Redesigning an antibody Fv against a bacterial DUF5678 domain

The binder covers a surface of a bacterial DUF5678 domain-containing protein where helices meet a stretch of beta strand. Aromatic and aliphatic side chains lie there among acidic and basic ones.

Target sequence: MQTMSMSSDFDLTAFAEKAERIYAERYKADFEKLYHGKIVAIEPESGECFLGDSKMAAAISAKKRFPGGVFHFIRVGHQAMYKRR

Starting Fv: VH: EVQLVESGGGLVQPGGSLRLSCVASGLTISRKSMSWVRQAPGKGLEWVSAIRSTGGSTYYSDSVKGRFTISRDSSMNTLYLQMDSLRVEDTAVYFCARALSVYINSDGGLNYQLLYWGQGTLVTVSS VL: QSVVTQPPSVSAAPGQKVTISCSGGSFGSPYNVVSWYQQLPGTAPKLLIYDNDKRPSGIPDRFSGSKSGTSATLDITGLQTGDEADYYCGTWDNKLSTYVFGGGTKLTVL

Folding the sequences together gives this model.
Amino acid sequence: MQTMSMSSDFDLTAFAEKAERIYAERYKADFEKLYHGKIVAIEPESGECFLGDSKMAAAISAKKRFPGGVFHFIRVGHQAMYKRR
Amino acid sequence: EVQLVESGGGLVQPGGSLRLSCVASGLTISRKSMSWVRQAPGKGLEWVSAIRSTGGSTYYSDSVKGRFTISRDSSMNTLYLQMDSLRVEDTAVYFCARALSVYINSDGGLNYQLLYWGQGTLVTVSS
Amino acid sequence: QSVVTQPPSVSAAPGQKVTISCSGGSFGSPYNVVSWYQQLPGTAPKLLIYDNDKRPSGIPDRFSGSKSGTSATLDITGLQTGDEADYYCGTWDNKLSTYVFGGGTKLTVL
């Protein structure tokens, strides 16, 4: 079994920027009207989105679909989540 | 304001082909999940096909698989339904619809709901 | 043949309340949501309720929805003659990997 690890070339900034672009283009307008305060997990390679009442809830759903995946988390209506200082 | 306008319906013989178009304004179709829904005369709604924003994945009802092809042209902001090998049972009004942004729920299913609808275009398959 | 069942018709007088039911195995997941669509005669359907119980902008609060177990309901209070329409529930079916509508309910206001 091959170990799935972050490559030495993995760019966390590019990962987050891609996920933020996907969110802004496909989800943000609807979600800010409908799901303010919910947590979104974005899987940037597929563009799939997972929604939960908490980061844990969204993460569980995301990991069930993508067991080795890496996700970007956004709180609907709040930019601070993705920027965390 | 969002508007979806279907066209391309008409009278066709069994075995024939038609291509339906749905021109969108007020939204960018390549960023949204889109569907075709049909309604035979005097009957209920039947979901036909969808194309997702995520990866452009396509879905078809069993009644049309292999005969119908959903596609879109981002430059024309237009959704298409190519209908081949038409049957009398395909006679219906065909609606274009835009889904609310689709996400995967905790049970692995899609939260799929149809927000904006066009006026429909009539397809009649008859000898 | 529809895996989602609705009564074929309901009726009530103006000002009264009606309840339209929708049931089926597709509602077995607590996470699958139900939508309701209103189709006035000769027109396209319109989204009436989303996420089981929420209203899009412009839908009056006399329309309300709920979901419990394997069933869902649409309540319409203060019935008006303009409410005469066909009403459809819809949901994603996990097993079929398709969207499914109920068979529809014709509402008559007498």

Numbering is sequential along each chain. Binder residues carry the label VH or VL, and unlabelled residues belong to the target. Every structure here is computed, and every change in binding is a prediction rather than a measurement.

At the start, CDR-H3 supplies most of the interface. VH R98 and VH S101 engage the target's helical D30, VH Y103 lies against F31, Y35, C49 and L51, and VH I104 pairs its backbone with strand residue C49. VH R52 forms a salt bridge with E48, while VL Y50 and VL D51 meet L34 and Y35. Each variant is made from the working design, the best so far, and compared with it.

Versus the starting design, VH S106P is predicted to bind far better. This CDR-H3 serine hydrogen-bonds to S61 and, through its backbone, to K64. Proline gives up the first bond and keeps the second, so added contact does not explain the gain. Its ring may instead hold the loop in a shape suited to the target. The replacement enters the working design.

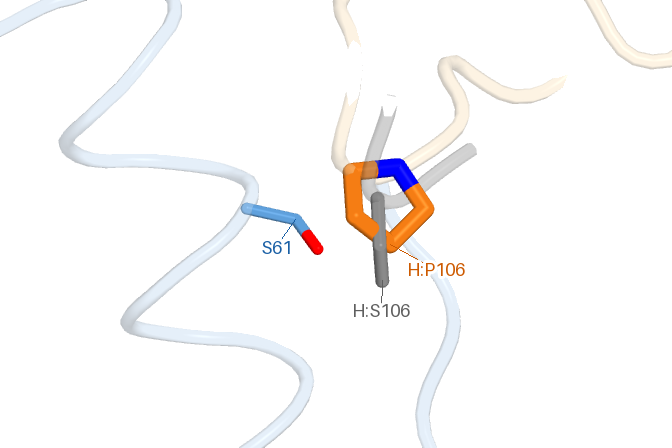
VH S106P near target S61, with the old side chain in gray, the new one in orange and target residues in blue. Dashes in these pictures mark polar contacts in a single prediction; a bond that most other predictions lack is treated as absent in the text.

Relative to the working design, VH L100V + VL D51G makes the predicted interaction far weaker. In CDR-H3, leucine packs against L34, whereas valine touches D30, F31 and L34. In CDR-L2, glycine loses the aspartate's hydrogen bond and packing with Y35. The pose shifts, and despite new contacts elsewhere, VH S101 lets go of R26 and Y27. Either replacement could be responsible, and neither is kept.

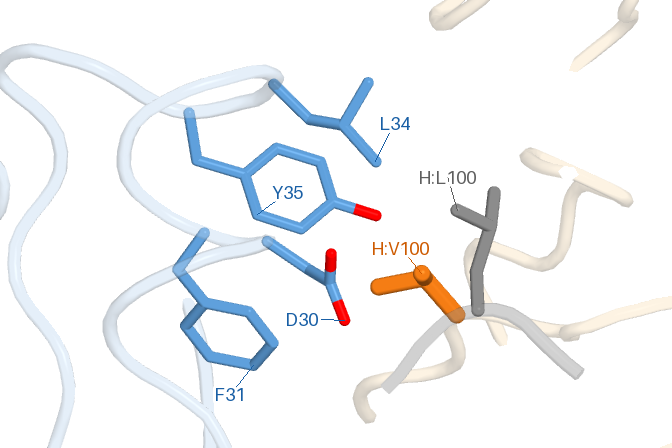
VH L100V with target D30, F31, L34 and Y35.

When VH G55Y is applied, binding is expected to weaken. The CDR-H2 glycine has no lasting contact, while tyrosine packs against E45 and S46 and hydrogen-bonds to the E45 backbone. These added contacts do not explain the loss, and glycine stays.

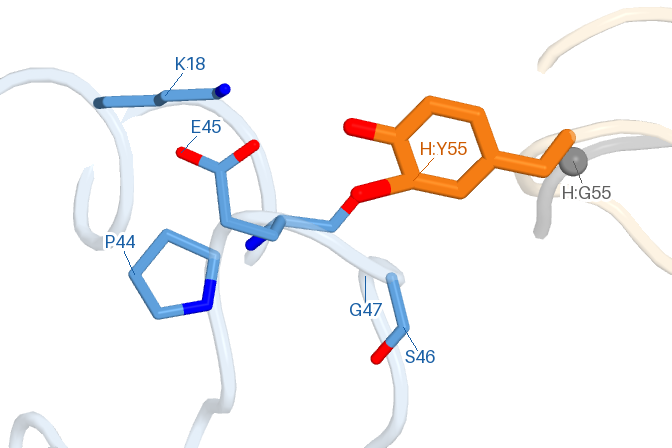
VH G55Y with target K18, P44, E45, S46 and G47.

With VH R31N + VH S101K, the modelled binder holds the target far less firmly. In the working design, the CDR-H1 arginine rests against E25. The serine packs against Y27, D30 and F31, bonds to the R26 backbone, and bonds to D30 through both side chain and backbone. The variant has no reliable pose, so new contacts cannot be read. Losing the serine's network is a plausible cause, but the pair cannot establish that and is dropped.

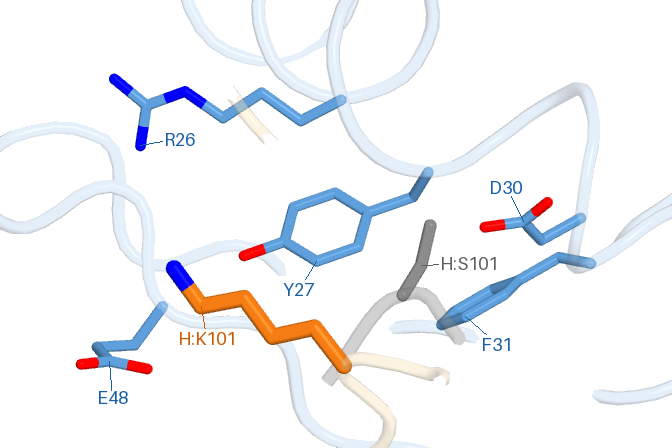
VH S101K with target R26, Y27, D30, F31 and E48.

Versus the working design, VH K32Y binds better in the prediction. This CDR-H1 lysine forms a salt bridge with D30 in the starting design, but by now only grazes R26 and D30. Tyrosine brushes E25, R26, A29 and D30. Its broad ring may cover the helix better than a flexible lysine, though such light contacts make this tentative. It is carried forward.

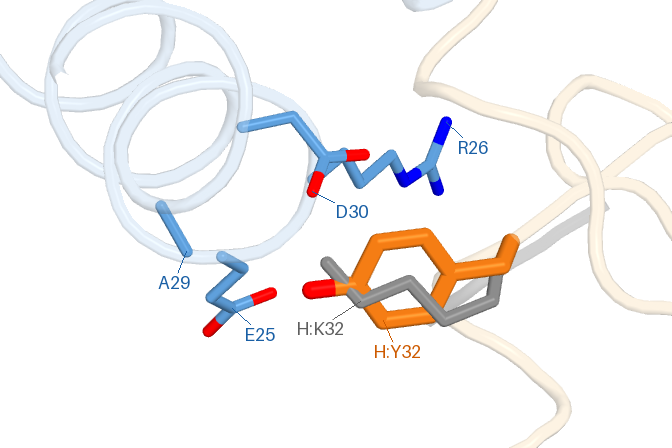
VH K32Y with target E25, R26, A29 and D30.

VH G55D makes the computed interaction neither appreciably stronger nor weaker. Like glycine, aspartate makes no sustained contact with the target. The position evidently accepts a side chain, but this one finds no partner and is not adopted.

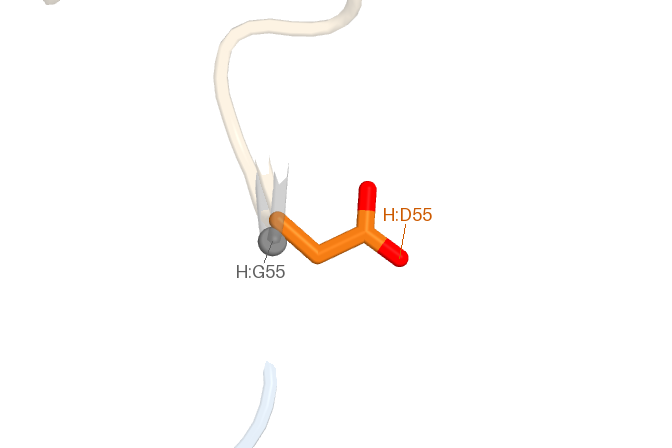
VH G55D, with no target residue near enough to show.

When VH S101M + VH V102F is applied, binding is predicted to weaken greatly. Methionine removes the hydroxyl from the network around R26 and D30, and phenylalanine enlarges a CDR-H3 valine that only skims Y27 and C49. No dependable pose emerges. Lost hydrogen bonding or crowding could be the cause, and the two replacements cannot be separated. Both are discarded.

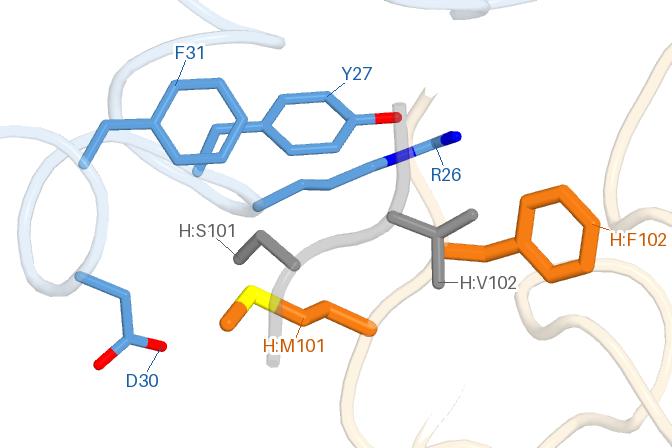
VH S101M + VH V102F with target R26, Y27, D30 and F31.

With VH S101D, the binder is expected to hold the target far less firmly. The serine's hydrogen bonds vanish, and aspartate merely brushes Y27. VH L100 moves off L34, VH Y103 loses F31 and Y35, and VH R52 comes close to the like-charged R65. The site probably needs a small hydrogen-bond donor, and a carboxylate beside D30 would add repulsion. Serine stays.

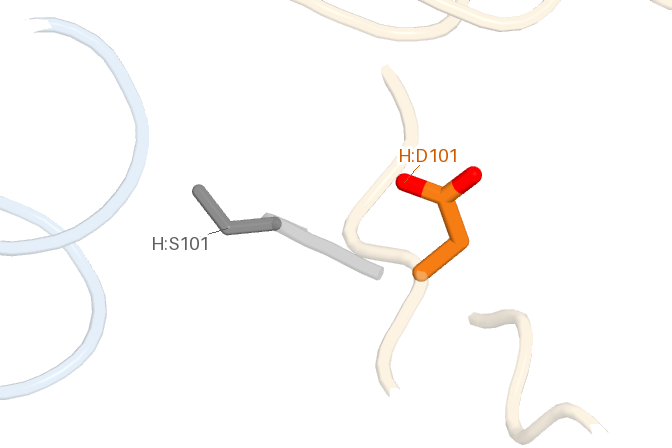
VH S101D, with the previous binder superimposed on the variant's pose and no target residue near enough to show.

Versus the working design, VH R31N + VH G55R is predicted to bind better. Where arginine only packs against E25, VH N31 packs against E25 and R26 and hydrogen-bonds to the E25 backbone. VH R55 adds packing against the loop residue S46. A short amide suits bonding to a nearby backbone, and arginine may suit this acidic neighbourhood, though it forms no salt bridge. The gain belongs to the pair, and both join the working design.

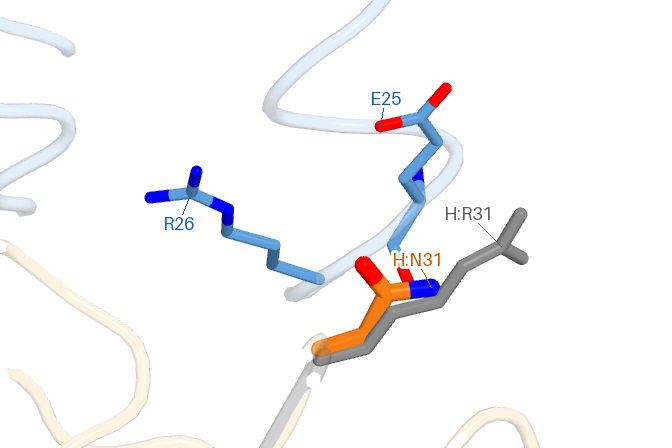
VH R31N with target E25 and R26.

Relative to this working design, VH G108V makes the modelled interaction far weaker. The CDR-H3 glycine has no regular contact, and valine reaches K64. Meanwhile VH L100 leaves L34 for F31 and Y35, and VH S101 loses R26 and Y27. Glycine may permit a loop shape or close approach that branched valine prevents, and it is retained.

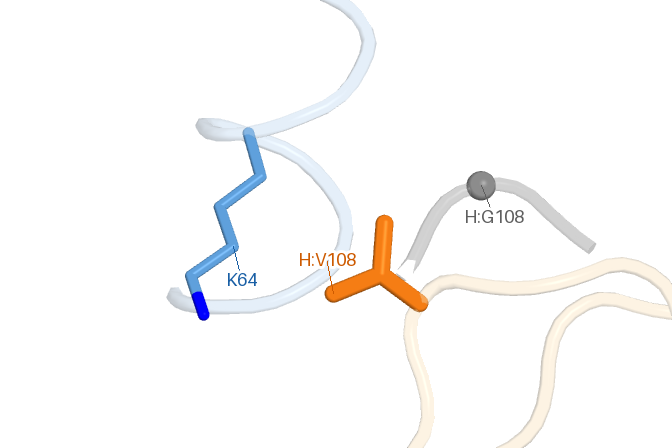
VH G108V by target K64, with the previous binder superimposed on the variant's pose.

When VH Y103W is applied, predicted binding remains about the same. Tryptophan keeps the tyrosine's packing against F31, Y35, C49 and L51 and adds a hydrogen bond to Y35. Either aromatic ring seems able to cover this hydrophobic patch, and the extra bond brings no clear benefit. Tyrosine stays.

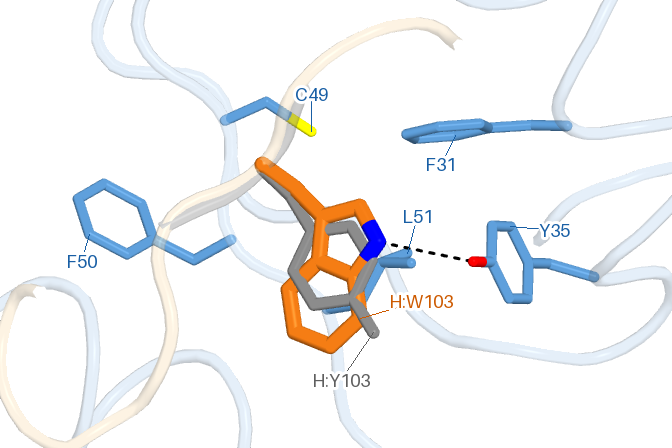
VH Y103W with target F31, Y35, C49, F50 and L51.

With VH T54A, the modelled binder holds the target about as firmly. Alanine preserves this CDR-H2 threonine's packing against G47 and E48 but loses its hydrogen bond to E48. That bond appears dispensable, perhaps because VH R52 already pairs with the glutamate. The working design is unchanged.

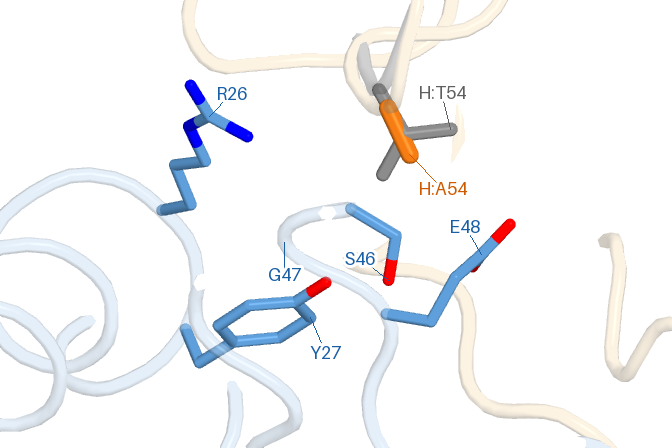
VH T54A with target R26, Y27, S46, G47 and E48.

Versus the working design, VL Y99G is expected to bind worse. Neither residue at this CDR-L3 position keeps contact with the target. The only contact gained is a backbone bond from VH P106 to K64, which comes and goes between models and does not account for a loss. The tyrosine may support the binding loops from within the Fv, and it is kept.

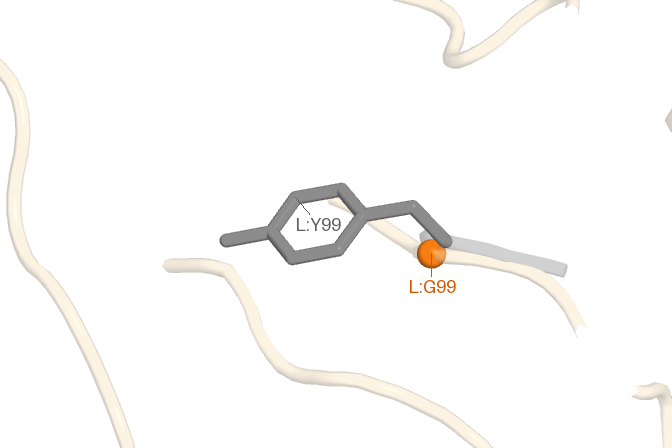
VL Y99G, with no target residue near enough to show.

VH V102Y makes the predicted interaction weaker. Tyrosine touches Y27 and C49 as lightly as valine does, and the neighbouring VH Y103 gains packing against F50. The contacts offer no clear cause, although a large ring may be awkward in this part of CDR-H3. Valine stays.

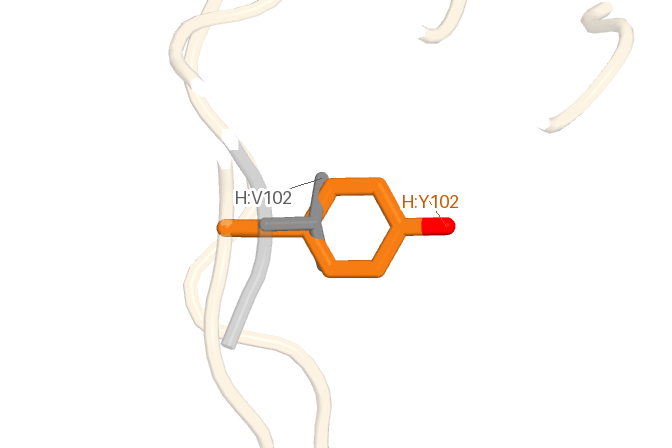
VH V102Y, with no target residue near enough to show.

When VH S101K is applied alone, binding is expected to weaken greatly. No trustworthy pose replaces the serine's close fit against R26, Y27, D30 and F31. This replacement could by itself account for the earlier loss with VH R31N + VH S101K. Since opposite charges both fare badly here, serine's size and hydrogen-bond geometry probably matter more than charge pairing with D30. The variant is set aside.

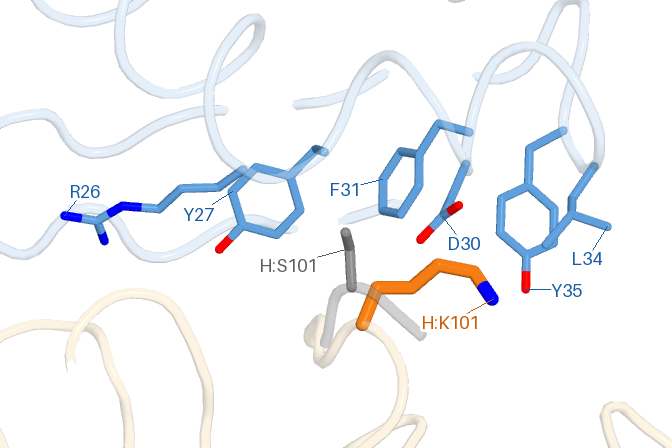
VH S101K with target R26, Y27, D30, F31, L34 and Y35.

The best design overall carries VH R31N + VH K32Y + VH G55R + VH S106P. It is predicted to bind far better than the start, with a confidently modelled interface.

Final Fv: VH: EVQLVESGGGLVQPGGSLRLSCVASGLTISNYSMSWVRQAPGKGLEWVSAIRSTRGSTYYSDSVKGRFTISRDSSMNTLYLQMDSLRVEDTAVYFCARALSVYINPDGGLNYQLLYWGQGTLVTVSS VL: QSVVTQPPSVSAAPGQKVTISCSGGSFGSPYNVVSWYQQLPGTAPKLLIYDNDKRPSGIPDRFSGSKSGTSATLDITGLQTGDEADYYCGTWDNKLSTYVFGGGTKLTVL

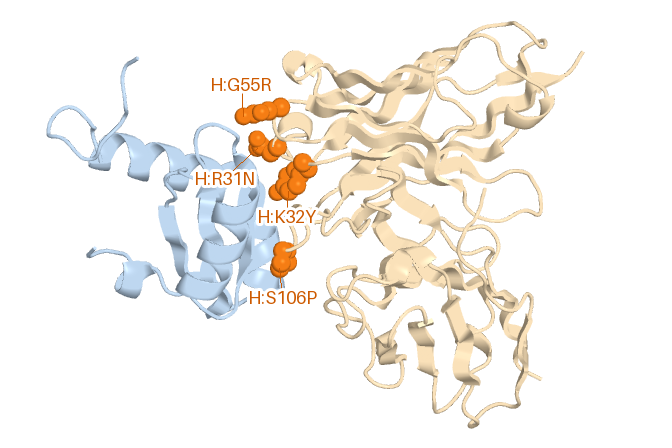
The final complex, with the target in pale blue, the binder in pale orange and side chains that differ from the start as orange spheres.

Against this target, the predictions favor a small hydroxyl at VH 101 bonded into the R26 to D30 stretch of helix, and an aromatic ring, tyrosine or tryptophan, at VH 103 over F31, Y35, C49 and L51. The final model also rests on salt bridges from VH R98 to D30 and VH R52 to E48, backbone pairing of VH I104 with C49, and contacts of VH L100, VL Y50 and VL D51 with L34 and Y35, none tested singly. Around this core, the predictions favor proline at VH 106, tyrosine at VH 32, and asparagine at VH 31 together with arginine at VH 55, while VH 54 can do without its hydroxyl. They disfavor long or charged side chains at VH 101, tyrosine at VH 55 or VH 102, valine for VH G108, removal of the VL Y99 ring, and trimming VH L100 and VL D51 together. An added contact counts for little in these models if it comes with disturbance of the central CDR-H3 contacts.